Designing a minibinder against the bacterial flagellar protein FliL

Target, FliL: MRHIAQRLVFVVAALAPCWPAAVPARAEDAPKAKKAPEHKITQSKSYSSVDPIYTTIVADNRAAGMLMVGVGLDVPDDKLHAEVDRSMPVLRDAYVRNLMAFTANAVRTDEQPDVAMIADRLQAVTDRALKRKGARVLLAQVAIQVK

Starting binder, 94 residues: EVYRFNSVDEAIEAIKEKFPDVNFDEEELRELLSELVKVSGSGTFEVELPNYDGDAPVTIRVGNNILYFYLDSDNNFIPPPEEQREKLLEFFKQ

Predicted structure:
């Protein structure tokens, strides 16, 4: 649709602030000298786990497979984190509706799903539901079982 | 490009060689892959490594079970929480 060009510009427009190249280079200044195992983001107090979302992949009016999307939220601000945890059923319901639509229109068992689009869609849903930014969507996994 | 492996250790070493700038917990990835192979009932699996940078995931395929690895914006592998890992393995057992 007409949004394909806008989507490509949005993905490529991550270059507009020269952000992607500069951020990795700036992160290189952060010391990685400590080789001890780091605490995983999924064990951080800022992390909220979302129950996995399952959708059916349909081809030719048949269930061709199942999609599973594991989602988490990194929410460094304590007040927002408490709001996220209280809003979890609403957030998850919005994710389910979004992923059902995405699956019906864009997922096939013989193609790699567009995982960047999944992440972008769920981030937009999150920001819209919370009416602010600050809860970062992290995809824990995307899995397909072919039937 | 698709690579086929008969052992989890061989796959881990290949991922480390092809993605030297990716941060991941090797022991945790090894454990996850070992469980995936076990529940899928296959002694072999395929790994598809992307040919270029960007947001393309690493794909693990064992039979009809396909898992896509993710990197966050800082090139860290984000392993599933223990609860989600159990649900993933149950999902694949069907």
């Amino acid at each position: 649709m007409r949004h394909i060009a806008q989507r490509l510009v949005f993905v490529v427009a991550a270059l507009a602030p020269c952000w992607p190249a500069a951020v990795p280079a700036r992160a290189e200044d952060a010391p990685k000298a400590k080789k001890a195992p780091e605490h995983k983001i999924t064990q951080s107090k800022s992390y909220s786990s979302v129950d996995p979302i399952y959708t059916t992949i349909v081809a030719d009016n048949r269930a061709a497979g199942m999609l599973m999307v594991g989602v988490g939220l990194d929410v460094p601000d304590d007040k927002l984190h408490a709001e996220v945890d209280r809003s979890m059923p609403v957030l998850r319901d919005a994710y389910v509706r979004n992923l059902m639509a995405f699956t019906a229109n864009a997922v096939r068992t013989d193609e790699q799903p567009d995982v960047a689009m999944i992440a972008d869609r769920l981030q937009a849903v999150t920001d819209r539901a919370l009416k602010r930014k600050g809860a970062r969507v992290l995809l824990a996994q995307v899995a397909i079982q072919v039937k | 490009e698709v690579y086929r492996f008969n052992s989890v250790d061989e796959a881990i070493e290949a991922i480390k060689e092809k993605f030297p700038d990716v941060n991941f917990d090797e022991e945790e990835l090894r454990e996850l892959l070992s469980e995936l192979v076990k529940v899928s009932g296959s002694g072999t699996f395929e790994v598809e490594l992307p040919n270029y940078d960007g947001d393309a995931p690493v794909t693990i395929r064992v039979g009809n079970n396909i898992l896509y690895f993710y990197l966050d914006s800082d090139n860290n592998f984000i392993p599933p929480p223990e609860e989600q890992r159990e649900k993933l393995l149950e999902f694949f057992k069907q």

The binder's third strand pairs with FliL's strand around Val142 and Ile144, while its third helix covers FliL's Pro52, Tyr54, Met66 and Met68. All structures here are computed, so every binding effect is a prediction, not a measurement. Edited residues are always the binder's, and the residues they contact are FliL's.

1. What comes of arginine in place of Glu28 and Lys87, methionine in place of Asp55 and tyrosine in place of Phe91? Predicted binding is much weaker. Two helical positions lose salt bridges, 28 to Lys40 and 87 to Asp51, which may outweigh Tyr91's added hydrogen bonds. Loop position 55 makes no lasting contact either way.

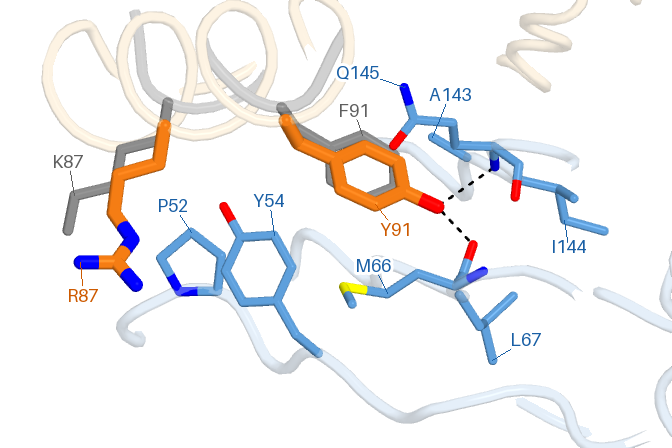
Tyrosine and arginine (orange) replace Phe91 and Lys87 (gray) near FliL's Pro52, Met66 and Gln145 (blue). Dashes in these pictures mark polar contacts in a single prediction; the text goes by what most predictions agree on, which may be fewer bonds.

2. What about serine in place of Asp74 and Lys87, glutamate in place of Pro79 and phenylalanine in place of Lys93? Predicted affinity falls sharply. Short, neutral Ser87 loses the Asp51 salt bridge and only grazes Pro52. The three loop positions had little contact, but may contribute as the binder shifts.

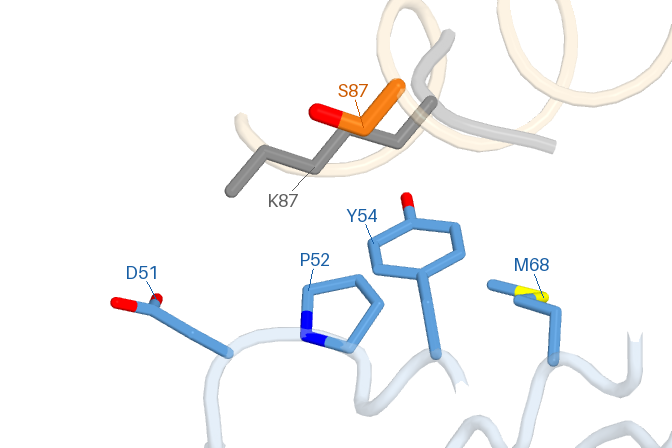
Serine replaces Lys87 near FliL's Asp51 and Pro52.

3. How does the binder fare with glutamate in place of Phe91 and serine in place of Phe92? The modelled interface deteriorates greatly. These helix rings covered a largely nonpolar patch including Tyr54, Met66, Met68 and Ala143, which polar side chains probably suit poorly. The variant cannot be placed reliably, so its contacts are unknown.

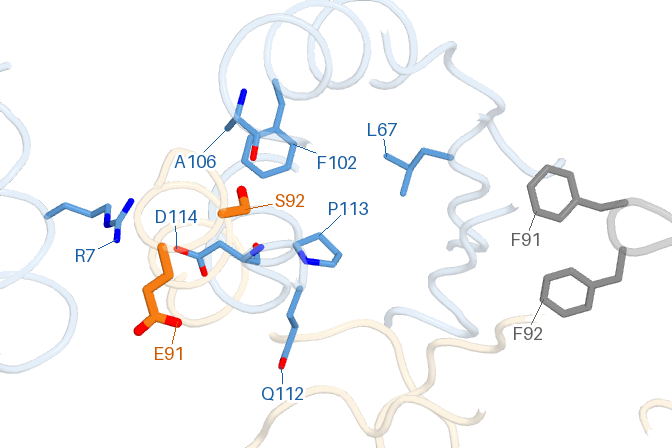
Glutamate and serine replace Phe91 and Phe92, overlaid on the earlier pose, with FliL's Leu67, Phe102 and Pro113.

4. What follows from tyrosine in place of Gln84 and glutamine in place of Leu88? Predicted binding is weaker. In the third helix, Tyr84 keeps hydrogen bonds to the Val50 and Val71 backbones but loses the one to Ser49. Polar Gln88 only brushes Met68 and Gln141, where leucine packed. Either loss could matter.

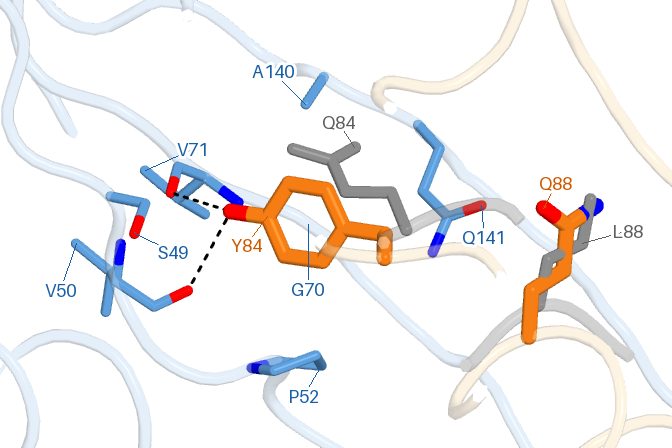
Tyrosine and glutamine replace Gln84 and Leu88 near FliL's Ser49, Pro52 and Gln141, with the old binder superposed.

5. And serine in place of Lys87 with tyrosine in place of Phe91? Predicted affinity drops steeply. Ser87 still meets Pro52 but cannot pair with Asp51, while Tyr91 gains hydrogen bonds and leaves Ile144. As in the first variant, the lost salt bridge and added hydroxyl cannot be judged separately.

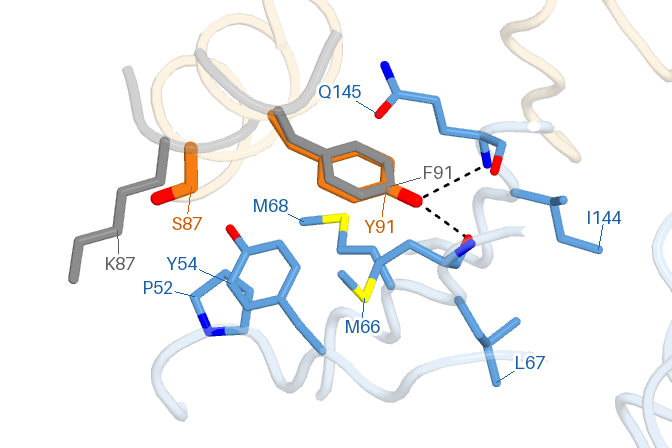
Serine and tyrosine replace Lys87 and Phe91 near FliL's Pro52, Tyr54 and Met66.

6. What happens with threonine in place of Pro57 and tryptophan in place of Tyr68? Predicted binding is about the same. On the strand, Trp68 keeps tyrosine's contacts and adds Ala143, while loop residue Thr57 loosens from Gln112 and Val115. The larger ring seems to fit, though the effects may cancel.

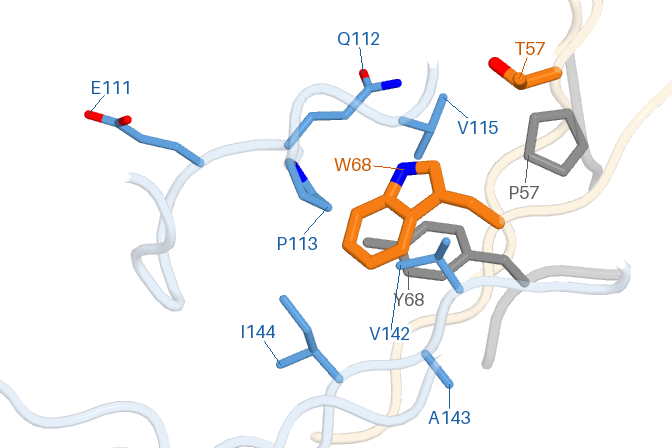
Threonine and tryptophan replace Pro57 and Tyr68 near FliL's Gln112, Val115 and Ala143.

7. How about tyrosine in place of Ile66 and tryptophan in place of Phe91? The modelled interface deteriorates markedly. Trp91 keeps phenylalanine's partners, but binder positions 64, 65 and 66 lose hydrogen bonds to Val146, Gln145 and Ile144. The added bulk may pry this end of the paired strands apart.

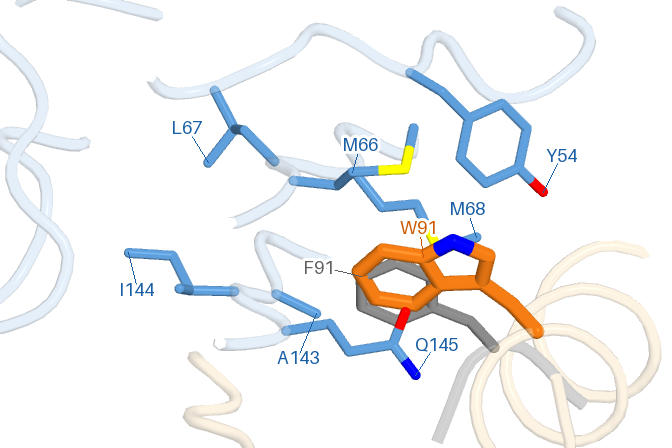
Tryptophan replaces Phe91 near FliL's Tyr54, Met68 and Ile144.

8. What do proline in place of Ser73 and leucine in place of Pro80 bring? Predicted affinity rises, making this the running best. Both lie in the loop after the third strand. Leu80 adds Ala140 to proline's Gln141 contact, while Pro73 merely skims Lys34. Extra nonpolar packing may help, as may altered loop stiffness.

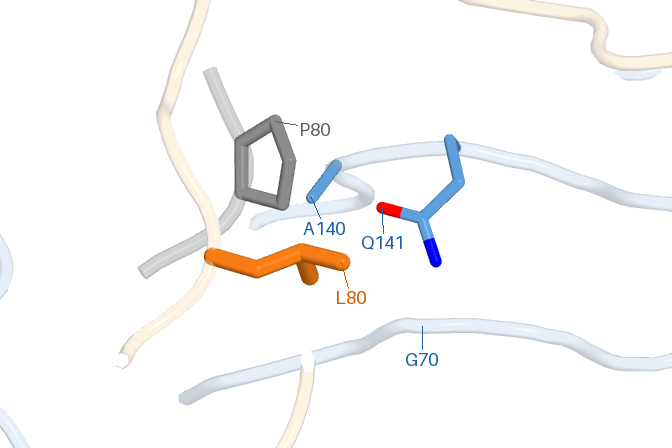
Leucine replaces Pro80 near FliL's Gly70, Ala140 and Gln141.

9. What results from arginine in place of both Lys18 and Phe69? Predicted binding is stronger, and both edits carry forward. On the strand, Arg69 rests against Gln141, which phenylalanine hardly reached, and the binder's Tyr70 gains a backbone hydrogen bond with Ala140. Longer strand pairing is a plausible cause, since position 18, in the first helix, still lacks a stable contact.

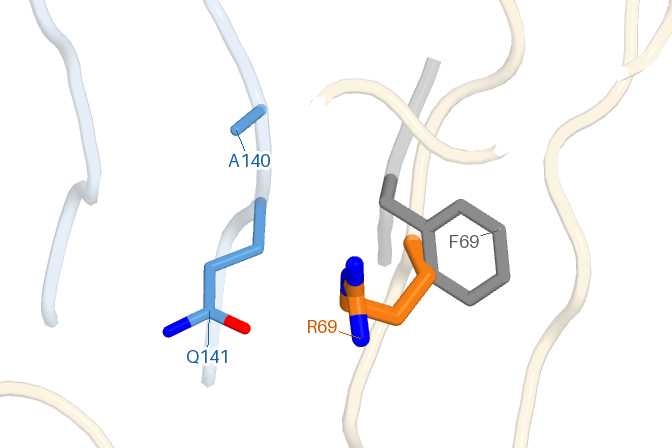
Arginine replaces Phe69 near FliL's Ala140 and Gln141.

10. What of glycine in place of Glu1, glutamate in place of Asn51, proline in place of Asp53 and valine in place of Tyr70? The modelled interface improves, and all four join the running best. Val70 keeps Val115 and the Ala140 hydrogen bond, trading Gln141 and Val142 for Leu139. Valine's preference for strands may help, though the three loop edits could act without touching FliL.

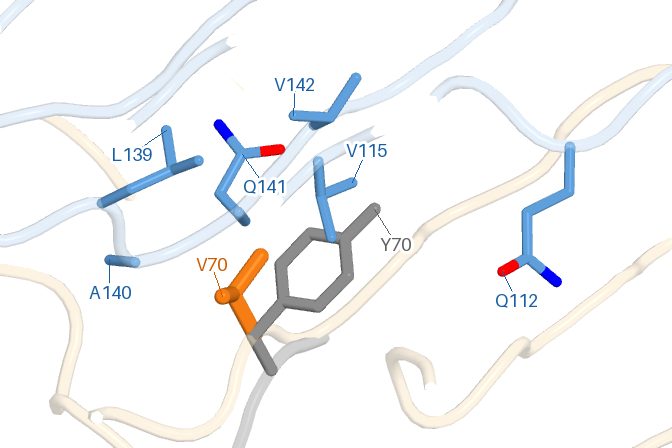
Valine replaces Tyr70 near FliL's Val115, Leu139 and Ala140.

11. How do tyrosine in place of Asp25, aspartate in place of Asn64, valine in place of Gln84 and leucine in place of Phe91 fare? Predicted affinity holds roughly steady, and the running best stands. Positions 64 and 84 lose hydrogen bonds, Leu91 keeps Met66, Met68 and Gln145 but covers less, and loop residue Tyr25 gains Lys40. The binder's Lys87 also loses its salt bridge, so that pairing appears dispensable here. The contacts do not explain why so little changes.

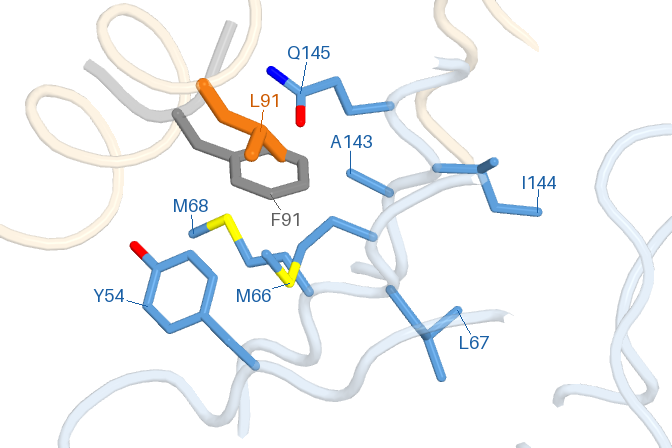
Leucine replaces Phe91 near FliL's Met66, Met68 and Gln145.

12. What does glycine in place of both Val70 and Pro81 do? Predicted binding weakens. Gly70 keeps the backbone bond to Ala140 but loses valine's packing, and loop residue Gly81 lets go of Thr42 and Tyr47. Less buried surface and greater flexibility are likely costs.

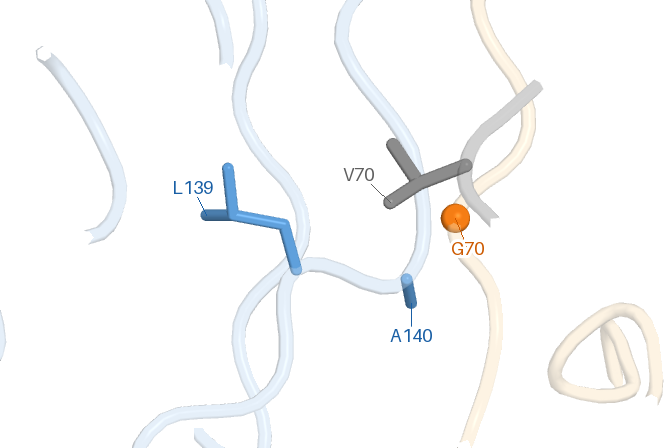
Glycine replaces Val70 near FliL's Leu139 and Ala140, with the old binder superposed.

13. And serine in place of Phe24 with alanine in place of Pro57? Predicted affinity falls. Both loop positions disengage, 57 from Gln112 and Val115, and 24 from a faint contact with His39. Lost packing may be responsible, though removing phenylalanine could also unsettle the binder's fold.

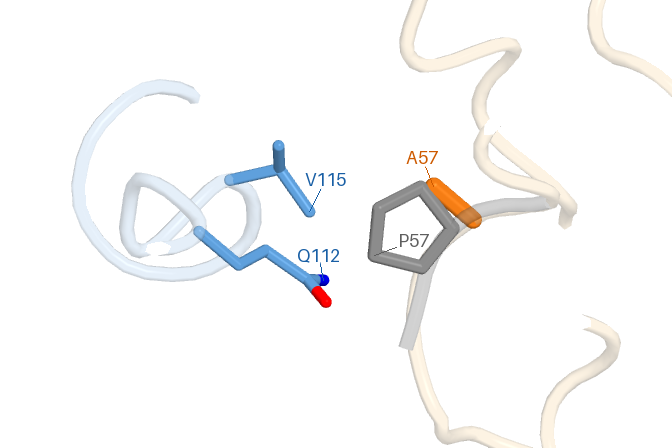
Alanine replaces Pro57 near FliL's Gln112 and Val115.

14. What comes of alanine in place of Phe19, glutamine in place of Phe24, arginine in place of Asn76 and glycine in place of Pro81? With these loop edits, the modelled interface deteriorates. Position 76 leaves Glu38 for an Asp120 salt bridge and a backbone bond with Leu139. However, Gly81 loses Thr42 and Tyr47, and the binder's Val70 unpairs from Ala140, perhaps outweighing those gains. Ala19 and Gln24 have no lasting contacts.

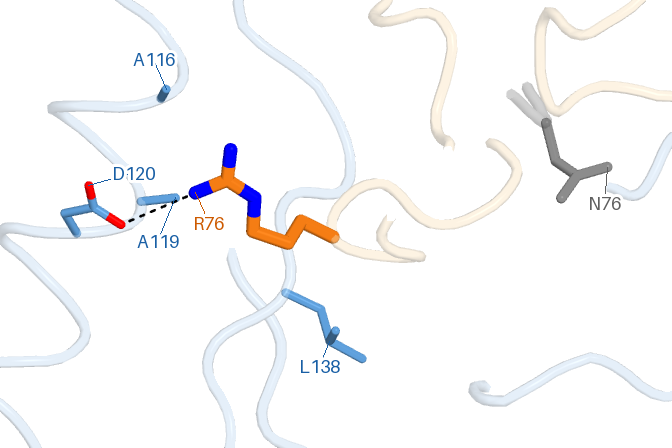
Arginine replaces Asn76 near FliL's Ala119 and Asp120, with the old binder superposed.

15. What happens with threonine in place of Tyr68 and glutamate in place of Gln84? Predicted binding is weaker. Thr68 keeps its backbone bond to Val142 but packs only against Pro113. Glu84, lacking glutamine's hydrogen-bond donor, exchanges bonds to Ser49, Val50 and Val71 for Gln141. Both edits may contribute.

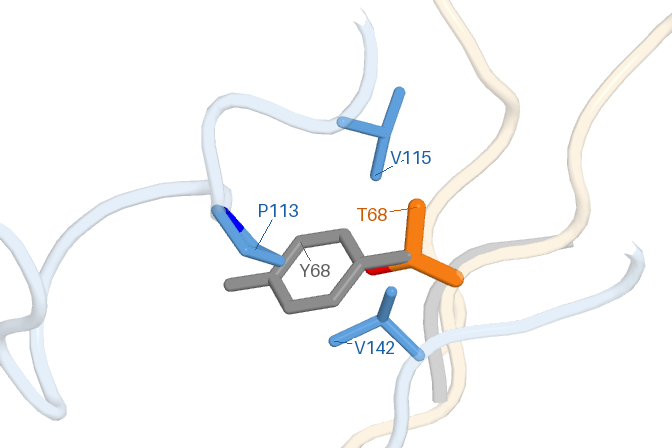
Threonine replaces Tyr68 near FliL's Pro113 and Val142, with the old binder superposed.

16. How about valine in place of Tyr68 and leucine in place of Lys93? Predicted affinity falls sharply. Val68 keeps Pro113 and gains Val115, but loses the ring's packing against Gln112, Val142 and Ile144. Position 93, in the tail, grazes Gln145 either way, so the missing ring is the likelier cause.

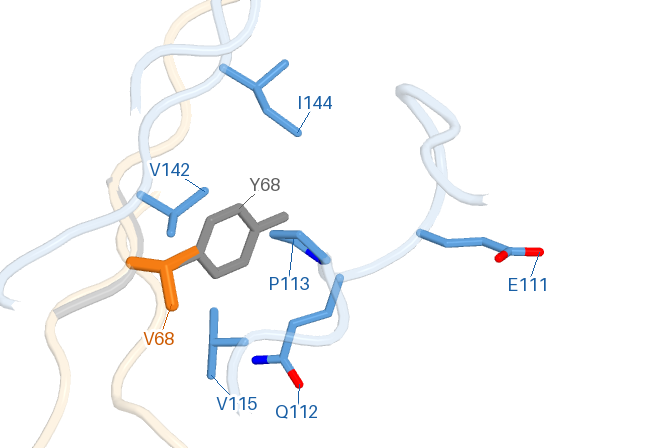
Valine replaces Tyr68 near FliL's Gln112, Pro113 and Ile144.

The best design overall is variant 10, which includes the edits of variants 8 and 9 and has far stronger predicted binding than the start: GVYRFNSVDEAIEAIKERFPDVNFDEEELRELLSELVKVSGSGTFEVELPEYPGDAPVTIRVGNNILYRVLDPDNNFIPLPEEQREKLLEFFKQ

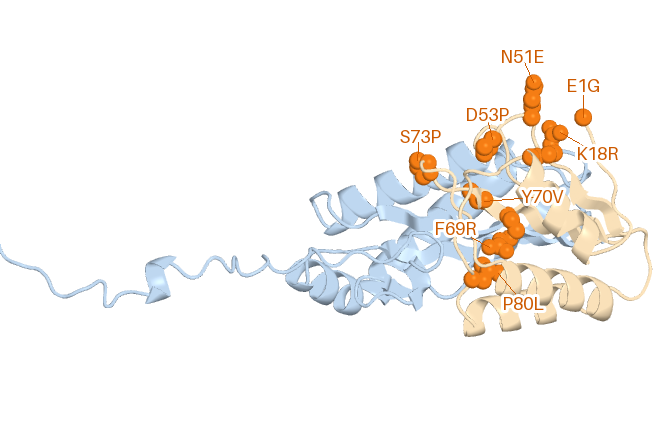
The final complex shows FliL in pale blue and the binder in pale orange, with changed side chains as orange spheres.

What does FliL want from a binder? The predictions favor backbone pairing along FliL's Ala140 to Val146, with an aromatic ring at binder position 68, a compact hydrophobic valine at 70 and probably arginine at 69. In the binder's loops, they favor nonpolar packing from Pro57, Leu80 and Pro81. On its helix, they favor hydrophobic Leu88, Phe91 and Phe92, a hydrogen-bond donor at 84 and lysine at 87, although one variant tolerates Val84 with Leu91.

Because the edits come in groups, each preference is an inference. The predictions argue against polar side chains on the helix's hydrophobic face, small residues at 68, glycine at 70 or 81, and bulk or new contacts that come at the expense of strand pairing.